# A nanobody against a HotDog domain, change by change

The starting design was a 122-residue nanobody modelled against a helix and the neighbouring strands and loops of its target, an acyl-CoA thioesterase-like N-terminal HotDog domain-containing protein from Pseudorhodoferax sp. Leaf274. All structures and effects on binding described here were computed, not measured.

Target sequence: MVAGFAESAATLHLIEAIGGAKFPKCIDFSIDYLRSGRPEDTYASCEIVRLGARVALVQVRCWQGKGPDQPITVARGNFLLTEANP

Starting nanobody: QVQLVESGGGLVQAGGSLRLSCAASGRTFIIRVIGWFRQAPGKERDIVAAIIWSRSRGYYADSVKGRFTISRDNAKNTVYLQMNSLKPEDTAVYYCNALAYDRRTGHLGLSWGQGTQVTVSS

This is the structural model for those sequences.
């Protein structure tokens, strides 16, 4: 559940940042579960640490009602950037 | 804050078509990106298509390009995935996922729908 949130946040952030010429596919993703999530809204901040021609590195911080300084999850992952041609 | 409801899944023959809908609702949000993901049994969840809300342009995984079209209806806060020329390998649960700015808190929120099953048979 929470792992899916961090990975999808990273994926969607990358799509927005690179504008559609390339399409990201997760190569690996490392997640630290800092606290249990509750059934409430989850927020994310994503940092694209490195944006190369073929690979991007993204870090993600997820939190809920206690704010970004008390995250429930921190994560990072590498994404293969594939061409969007047929 | 953003709630997503998928619909339109079902059983269809190979070569057939389906149209999935993802209706977004809630107060005080600004959608940034909506994506369709799919997960077949025993497989990882993969992104299929996405639309950046400020543009009317879809982005597609290679496996579906030319067959699937993502679009939006701003008036209904709804995103559609038109799936044509369906193949058995398209069988999966399809999820929509939204990255939306919550105006009340100033943070980007992430929401998933519950998923809708698509089954393609010969």
């Amino acid at each position: 559940m929470v792992a899916g949130f961090a990975e999808s946040a990273a994926t969607l952030h990358l799509i927005e940042a690179i504008g559609g010429a390339k399409f990201p596919k997760c190569i690996d993703f490392s997640i630290d579960y800092l606290r249990s999530g509750r059934p409430e809204d989850t927020y994310a901040s994503c940092e694209i640490v490195r944006l190369g021609a073929r690979v991007a590195l993204v870090q993600v911080r997820c939190w809920q009602g206690k704010g970004p300084d008390q995250p429930i999850t921190v994560a990072r992952g590498n994404f293969l950037l594939t061409e969007a041609n047929p | 804050q953003v709630q997503l409801v998928e619909s339109g899944g079902g059983l269809v023959q190979a070569g057939g078509s389906l149209r999935l809908s993802c209706a977004a609702s809630g107060r005080t949000f600004i959608i940034r990106v909506i994506g369709w993901f799919r997960q077949a049994p025993g497989k990882e969840r993969d992104i299929v298509a996405a639309i950046i809300w400020s543009r009317s342009r879809g982005y597609y995984a290679d496996s579906v390009k030319g067959r699937f079209t993502i679009s939006r209806d701003n008036a209904k806060n709804t995103v559609y995935l038109q799936m044509n020329s369906l193949k058995p390998e398209d069988t999966a649960v399809y999820y929509c996922n939204a990255l939306a700015y919550d105006r009340r808190t100033g943070h980007l929120g992430l929401s998933w729908g519950q998923g809708t099953q698509v089954t393609v048979s010969s």

Numbering runs sequentially along each chain, not by an antibody scheme. The binder's Val33, Phe37, Asn97 and Leu99 gathered around Leu12 of the target helix, and Arg32 in CDR1 formed a salt bridge with target Glu16. CDR2 covered the target's Ile15 and the loop at Gly19. CDR3 reached across to target Tyr43 and Trp63, making backbone hydrogen bonds with target Thr42 and Ala44.

Each mutant was built on, and compared with, the parent sequence, meaning the best design up to that point.

## H107Y

Predicted binding after H107Y was on par with that of the parent sequence. His107 in CDR3 had rested against the target's Tyr43 and Trp63. The larger tyrosine ring kept both neighbours and reached target Pro68, but the extra contact brought no clear benefit and the change was not kept.

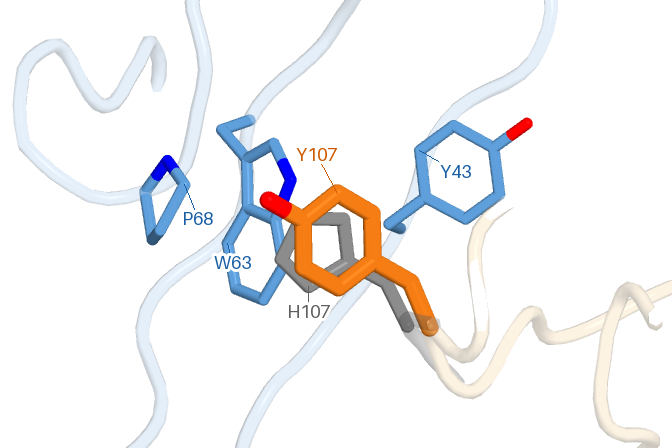
H107Y beside target Tyr43, Trp63 and Pro68, with the old side chain gray, the new one orange and target residues blue. Here and below, any dashes link polar atoms that lie close in one sampled model; the text follows the consensus of the predictions, so the two can differ.

## G35P + L110H

In the G35P + L110H mutant, predicted recognition of the target was far poorer than in the parent. No reliable binding mode emerged. Gly35 in CDR1 had only grazed target Leu12, while Leu110 in CDR3 had lain against target Phe5 and Ala9. Proline could have distorted the binder's backbone, or polar histidine could have suited that nonpolar patch poorly. The pair did not separate these possibilities.

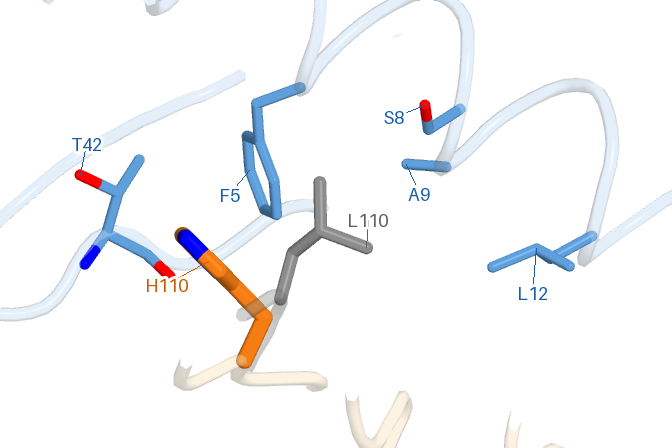
L110H with target Phe5, Ser8, Ala9, Leu12 and Thr42.

## R55K

The computed effect of R55K left target engagement comparable to the parent's. Arginine and lysine at this CDR2 position both just brushed target Gly19, so the swap preserved the positive charge and the marginal contact.

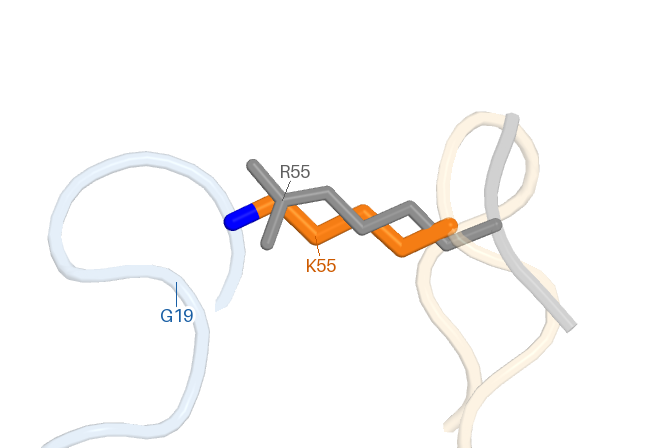
R55K near target Gly19.

## R103K + G109L

The modelled complex suggested that R103K + G109L did not appreciably change binding. Neither side chain at CDR3 position 103 engaged the target consistently. Gly109 had skimmed target Thr42 and Tyr43, whereas leucine settled against target Asp41 and Tyr43, and the binder's Val33 lost touch with target Glu16. There seemed to be room for bulk at 109, but the parent stayed.

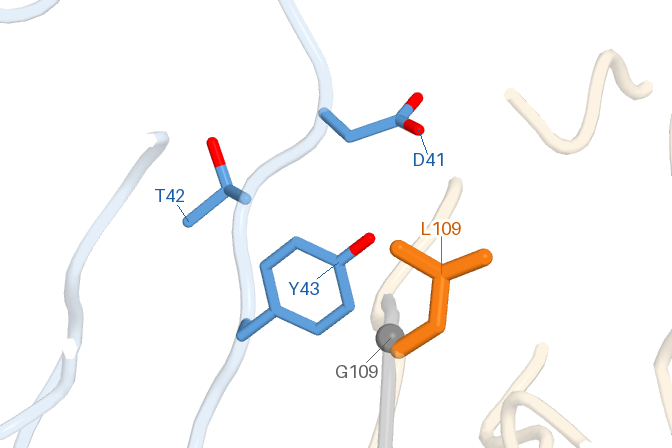
G109L with target Asp41, Thr42 and Tyr43.

## L110V

Introducing L110V gave an improvement in predicted binding, and this mutant became the parent. Valine kept leucine's contacts with target Phe5 and Ala9, and its backbone hydrogen bond to target Thr42. The binder's Leu99 now touched target Ala9, though Val33 left target Glu16. The shorter hydrophobic side chain may have let CDR3 sit more snugly on the helix.

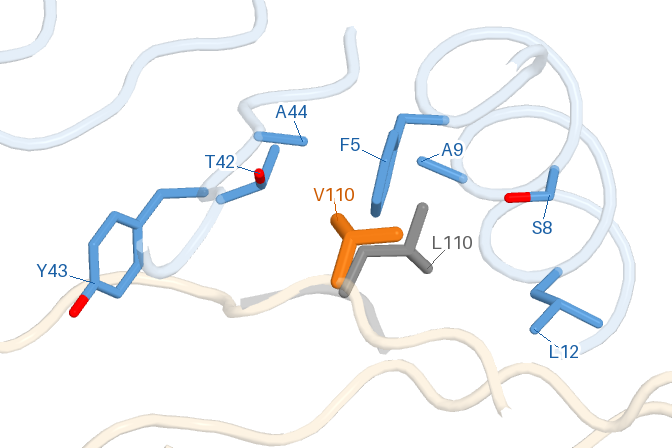
L110V among target Phe5, Ser8, Ala9, Leu12, Thr42, Tyr43 and Ala44.

## Y101S

Predicted binding after Y101S was better than the parent's, and the change was carried forward alongside L110V. Neither tyrosine nor serine at this CDR3 position had a lasting target contact. Elsewhere, the backbone of framework Tyr60 gained hydrogen bonds to target Asn85 and binder Val33 returned to target Glu16, while contacts with the target's Asp41, Ser8 and Thr11 were lost. The effect was presumably indirect, perhaps through the shape of CDR3.

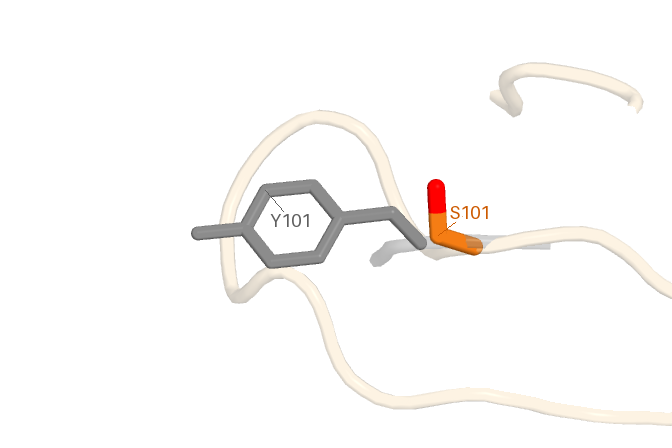
Y101S, with no target residue close enough to be drawn.

## V33N

In the V33N mutant, predicted recognition was far poorer than in the parent. Val33 in CDR1 had leaned on target Glu16, and with asparagine the complex could not be placed with confidence. A polar amide may have been a poor substitute for a compact, β-branched side chain so close to the helix's hydrophobic face.

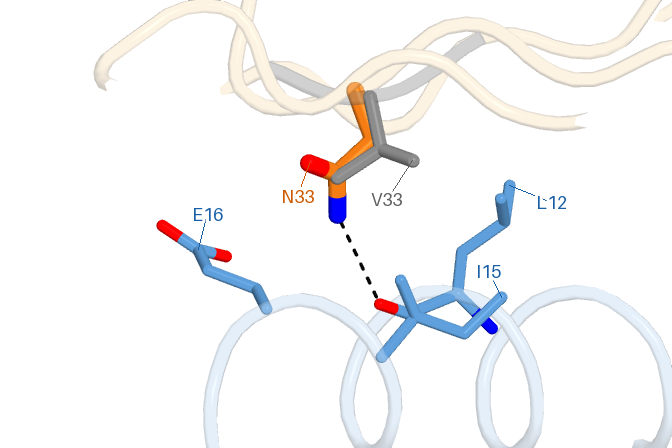
V33N with target Leu12, Ile15 and Glu16.

## Y59W

With Y59W, computed engagement was comparable to the parent's. Tyr59 in CDR2 had hydrogen-bonded to the backbone of target Gly19 and lain against target Gly20, Phe23 and Pro86. Tryptophan bonded to the Gly20 backbone instead and spread onto target Ala84, while binder Tyr60 lost a hydrogen bond to target Asn85. Either ring apparently served, since both combine a flat surface with a hydrogen-bond donor. Tyrosine was retained.

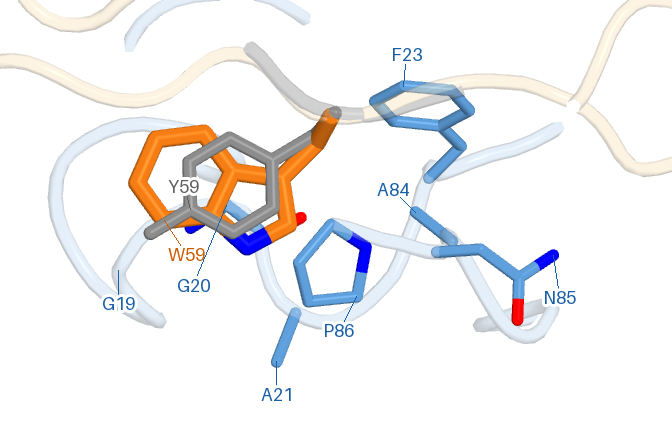
Y59W with target Gly19, Gly20, Ala21, Phe23, Ala84, Asn85 and Pro86.

## R27T + L99P

The modelled complex suggested that R27T + L99P greatly loosened binding. Position 27 in CDR1 had no regular target contact before or after. Pro99 still touched target Leu12, as leucine had, but the nanobody shifted: Tyr60 lost its backbone pairing with target Asn85, and Ala61 left target Phe23. Proline constraining the base of CDR3 was a plausible cause, although neither change was tested alone.

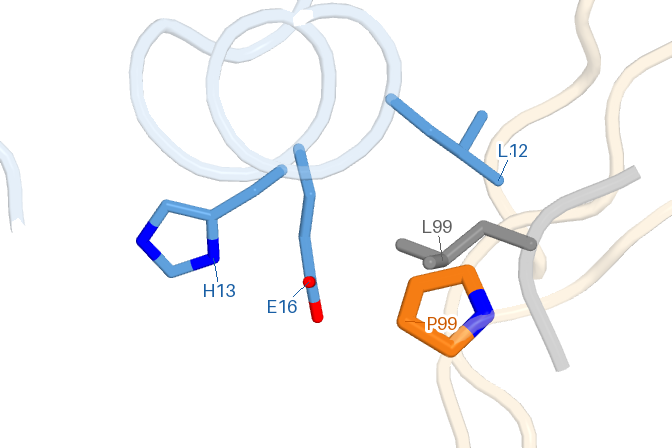
L99P with target Leu12, His13 and Glu16.

## V33T + A50N

Introducing V33T + A50N produced no real shift in predicted binding, and the parent stayed. Thr33 touched target Leu12 rather than Glu16, and Asn50 in CDR2 kept alanine's contacts with target Ile15 and Phe23. Binder Tyr59 lost its hydrogen bond to target Gly19. Threonine is polar but shaped like valine, so its tolerance here, unlike asparagine's, hinted that β-branching mattered at position 33.

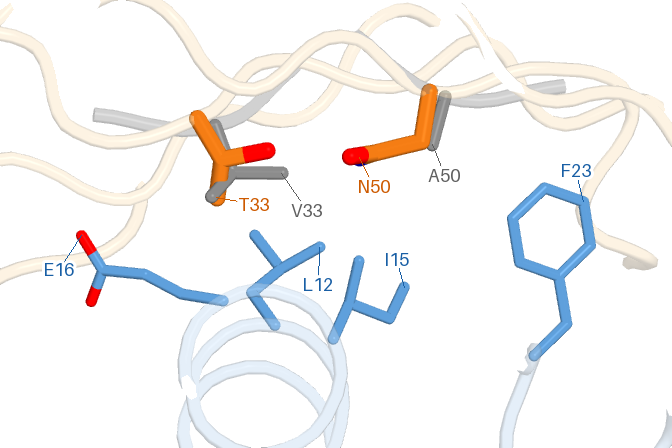
V33T + A50N with target Leu12, Ile15, Glu16 and Phe23.

## R27W + R32Y

Predicted binding after R27W + R32Y was far worse than the parent's. These CDR1 changes left the model without a dependable docking arrangement. Arg27 had made no persistent contact, but Arg32 had supplied the salt bridge to target Glu16, which neutral tyrosine cannot form. That loss was the likelier explanation, though the tryptophan may have contributed.

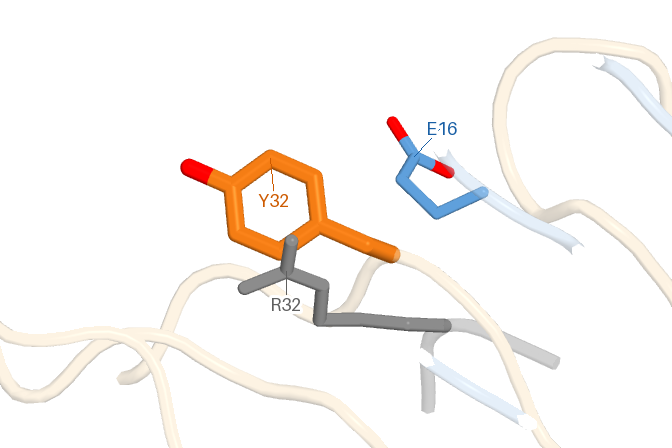
R32Y beside target Glu16.

## I52F + V110L

In the I52F + V110L mutant, predicted recognition was far poorer than in the parent. Both side chains actually touched more of the target, Phe52 adding Glu16 and Gly20 to isoleucine's Ile15 and Gly19, and Leu110 adding Leu12. However, binder Tyr59 and Tyr60 lost hydrogen bonds to target Gly19 and Asn85, respectively, and binder His107 left target Tyr43. The added bulk may have pushed neighbouring residues out of position. Reversing L110V probably cost something, but each change's share was unresolved.

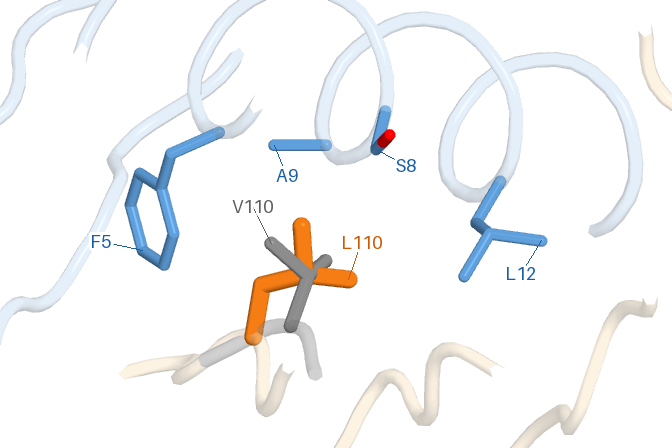
V110L with target Phe5, Ser8, Ala9 and Leu12.

## H107Y + G109S

H107Y + G109S improved computed engagement relative to the parent, and both changes were carried forward. Tyr107 again added target Pro68 to its contacts with Tyr43 and Trp63. Ser109 lightly touched target Phe5 and Thr42, as glycine had, and also Tyr43, while binder Ile52 gained target Glu16. Serine may have steadied the loop around the larger ring. Since H107Y alone had been neutral on an earlier parent, the gain could have come from serine, the combination or the altered background.

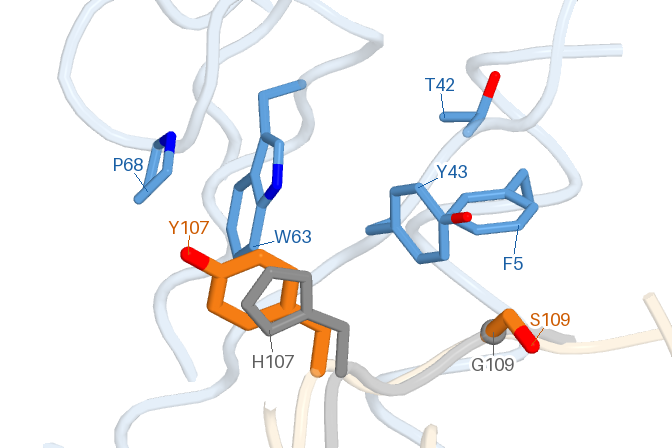
H107Y + G109S with target Phe5, Thr42, Tyr43, Trp63 and Pro68.

## S54T + R55K

The modelled complex suggested that S54T + R55K left binding much as in the parent. Position 54 in CDR2 made no sustained contact as either residue, and Lys55 rested on target Gly19 as arginine had. Binder Tyr59 gained contact with target Pro86 and lost some with Gly19. Neither change was kept.

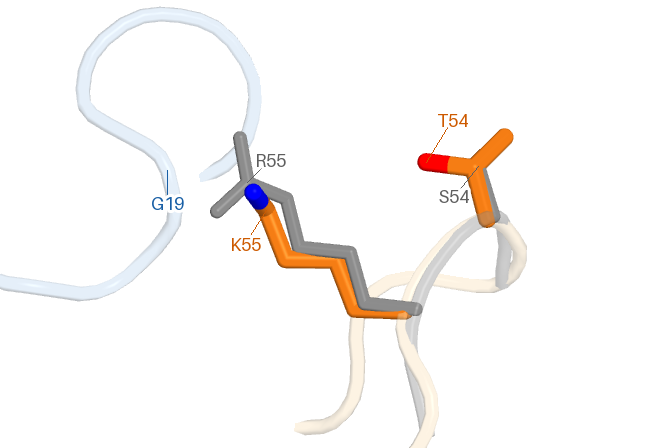
S54T + R55K near target Gly19.

## R55K on the updated parent

Introducing R55K alone brought no shift in predicted binding. Lysine again preserved the contact with target Gly19, suggesting that arginine's guanidinium group was not needed there.

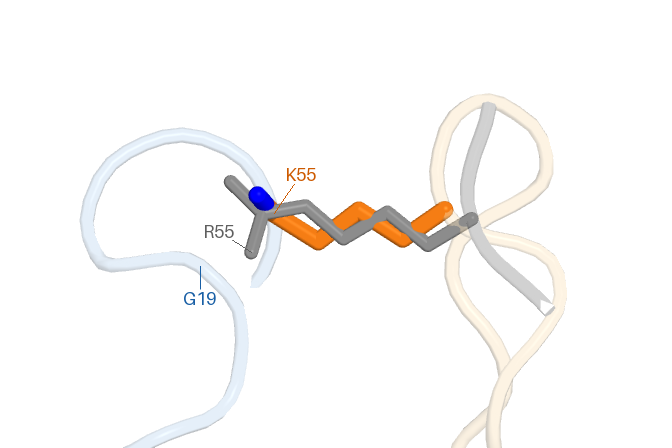
R55K beside target Gly19.

## I34V

Predicted binding after I34V was on par with the parent's. Neither side chain at this CDR1 position engaged the target steadily. Framework Glu44 gained a salt bridge to target Lys25 and binder Ala61 left target Phe23, but these remote differences gave no net advantage, and isoleucine stayed.

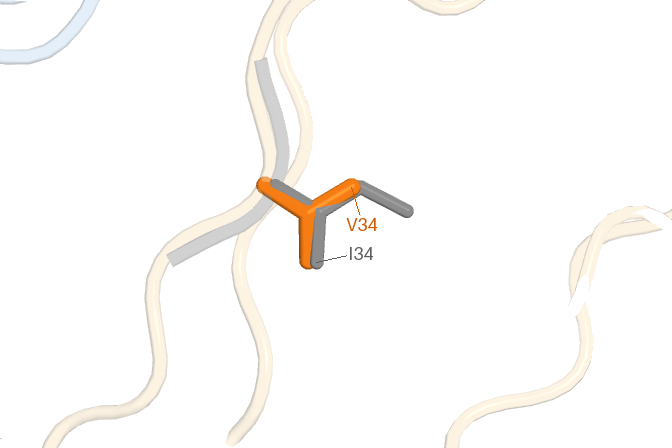
I34V, with no target residue near enough to be drawn.

## A100S

In the A100S mutant, predicted recognition was about equal to the parent's. The added hydroxyl in CDR3 found no stable partner on the target, just as alanine had found none. The binder's Gln1 picked up target Asp41, and the change was not kept.

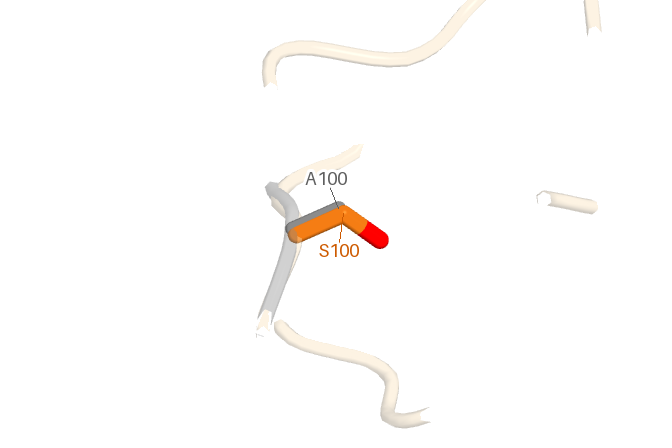
A100S, with no target residue within drawing range.

## The final design

The best design carried Y101S + H107Y + G109S + L110V, all in CDR3. Its predicted binding was far better than the starting nanobody's, and its interface was modelled with confidence.

Final sequence: QVQLVESGGGLVQAGGSLRLSCAASGRTFIIRVIGWFRQAPGKERDIVAAIIWSRSRGYYADSVKGRFTISRDNAKNTVYLQMNSLKPEDTAVYYCNALASDRRTGYLSVSWGQGTQVTVSS

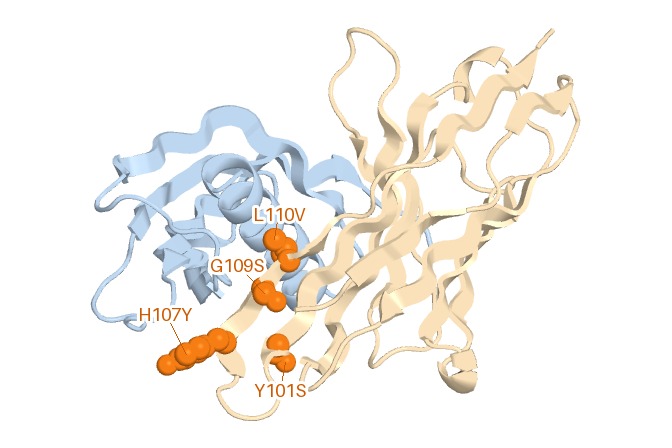
The whole final complex, with the target pale blue, the binder pale orange and side chains that differ from the start as orange spheres.

## What this target wants

The predictions favored hydrophobic cover for the target helix: binder Val110 and Trp112 over Phe5 and Ser8, Phe37 and Leu99 over Leu12, and Ala50 and Ile52 over Ile15. Valine was preferred to leucine at 110, and a small β-branched residue suited 33. Polar anchors accompanied this cover, with binder Arg32 pairing with target Glu16 and Asn97 hydrogen-bonding to target Ser8.

On one flank, the models favored an aromatic hydrogen-bond donor at binder position 59 against the target's Gly19 loop and Phe23, with the Tyr60 backbone bonded to target Asn85. On the other, they favored Tyr107 against target Tyr43, Trp63 and Pro68, together with Ser109, while the binder's Leu108 backbone paired with target Ala44. Serine was also preferred to tyrosine at binder position 101, despite making no steady contact.

Asparagine at 33 was the clearest thing to avoid. Proline at 35 or 99, histidine at 110, phenylalanine at 52 and loss of Arg32 were also suspect, though each was tested only in a pair. Conservative swaps at 34, 54, 55 and 100 offered little, and extra contacts alone did not reliably improve predicted binding.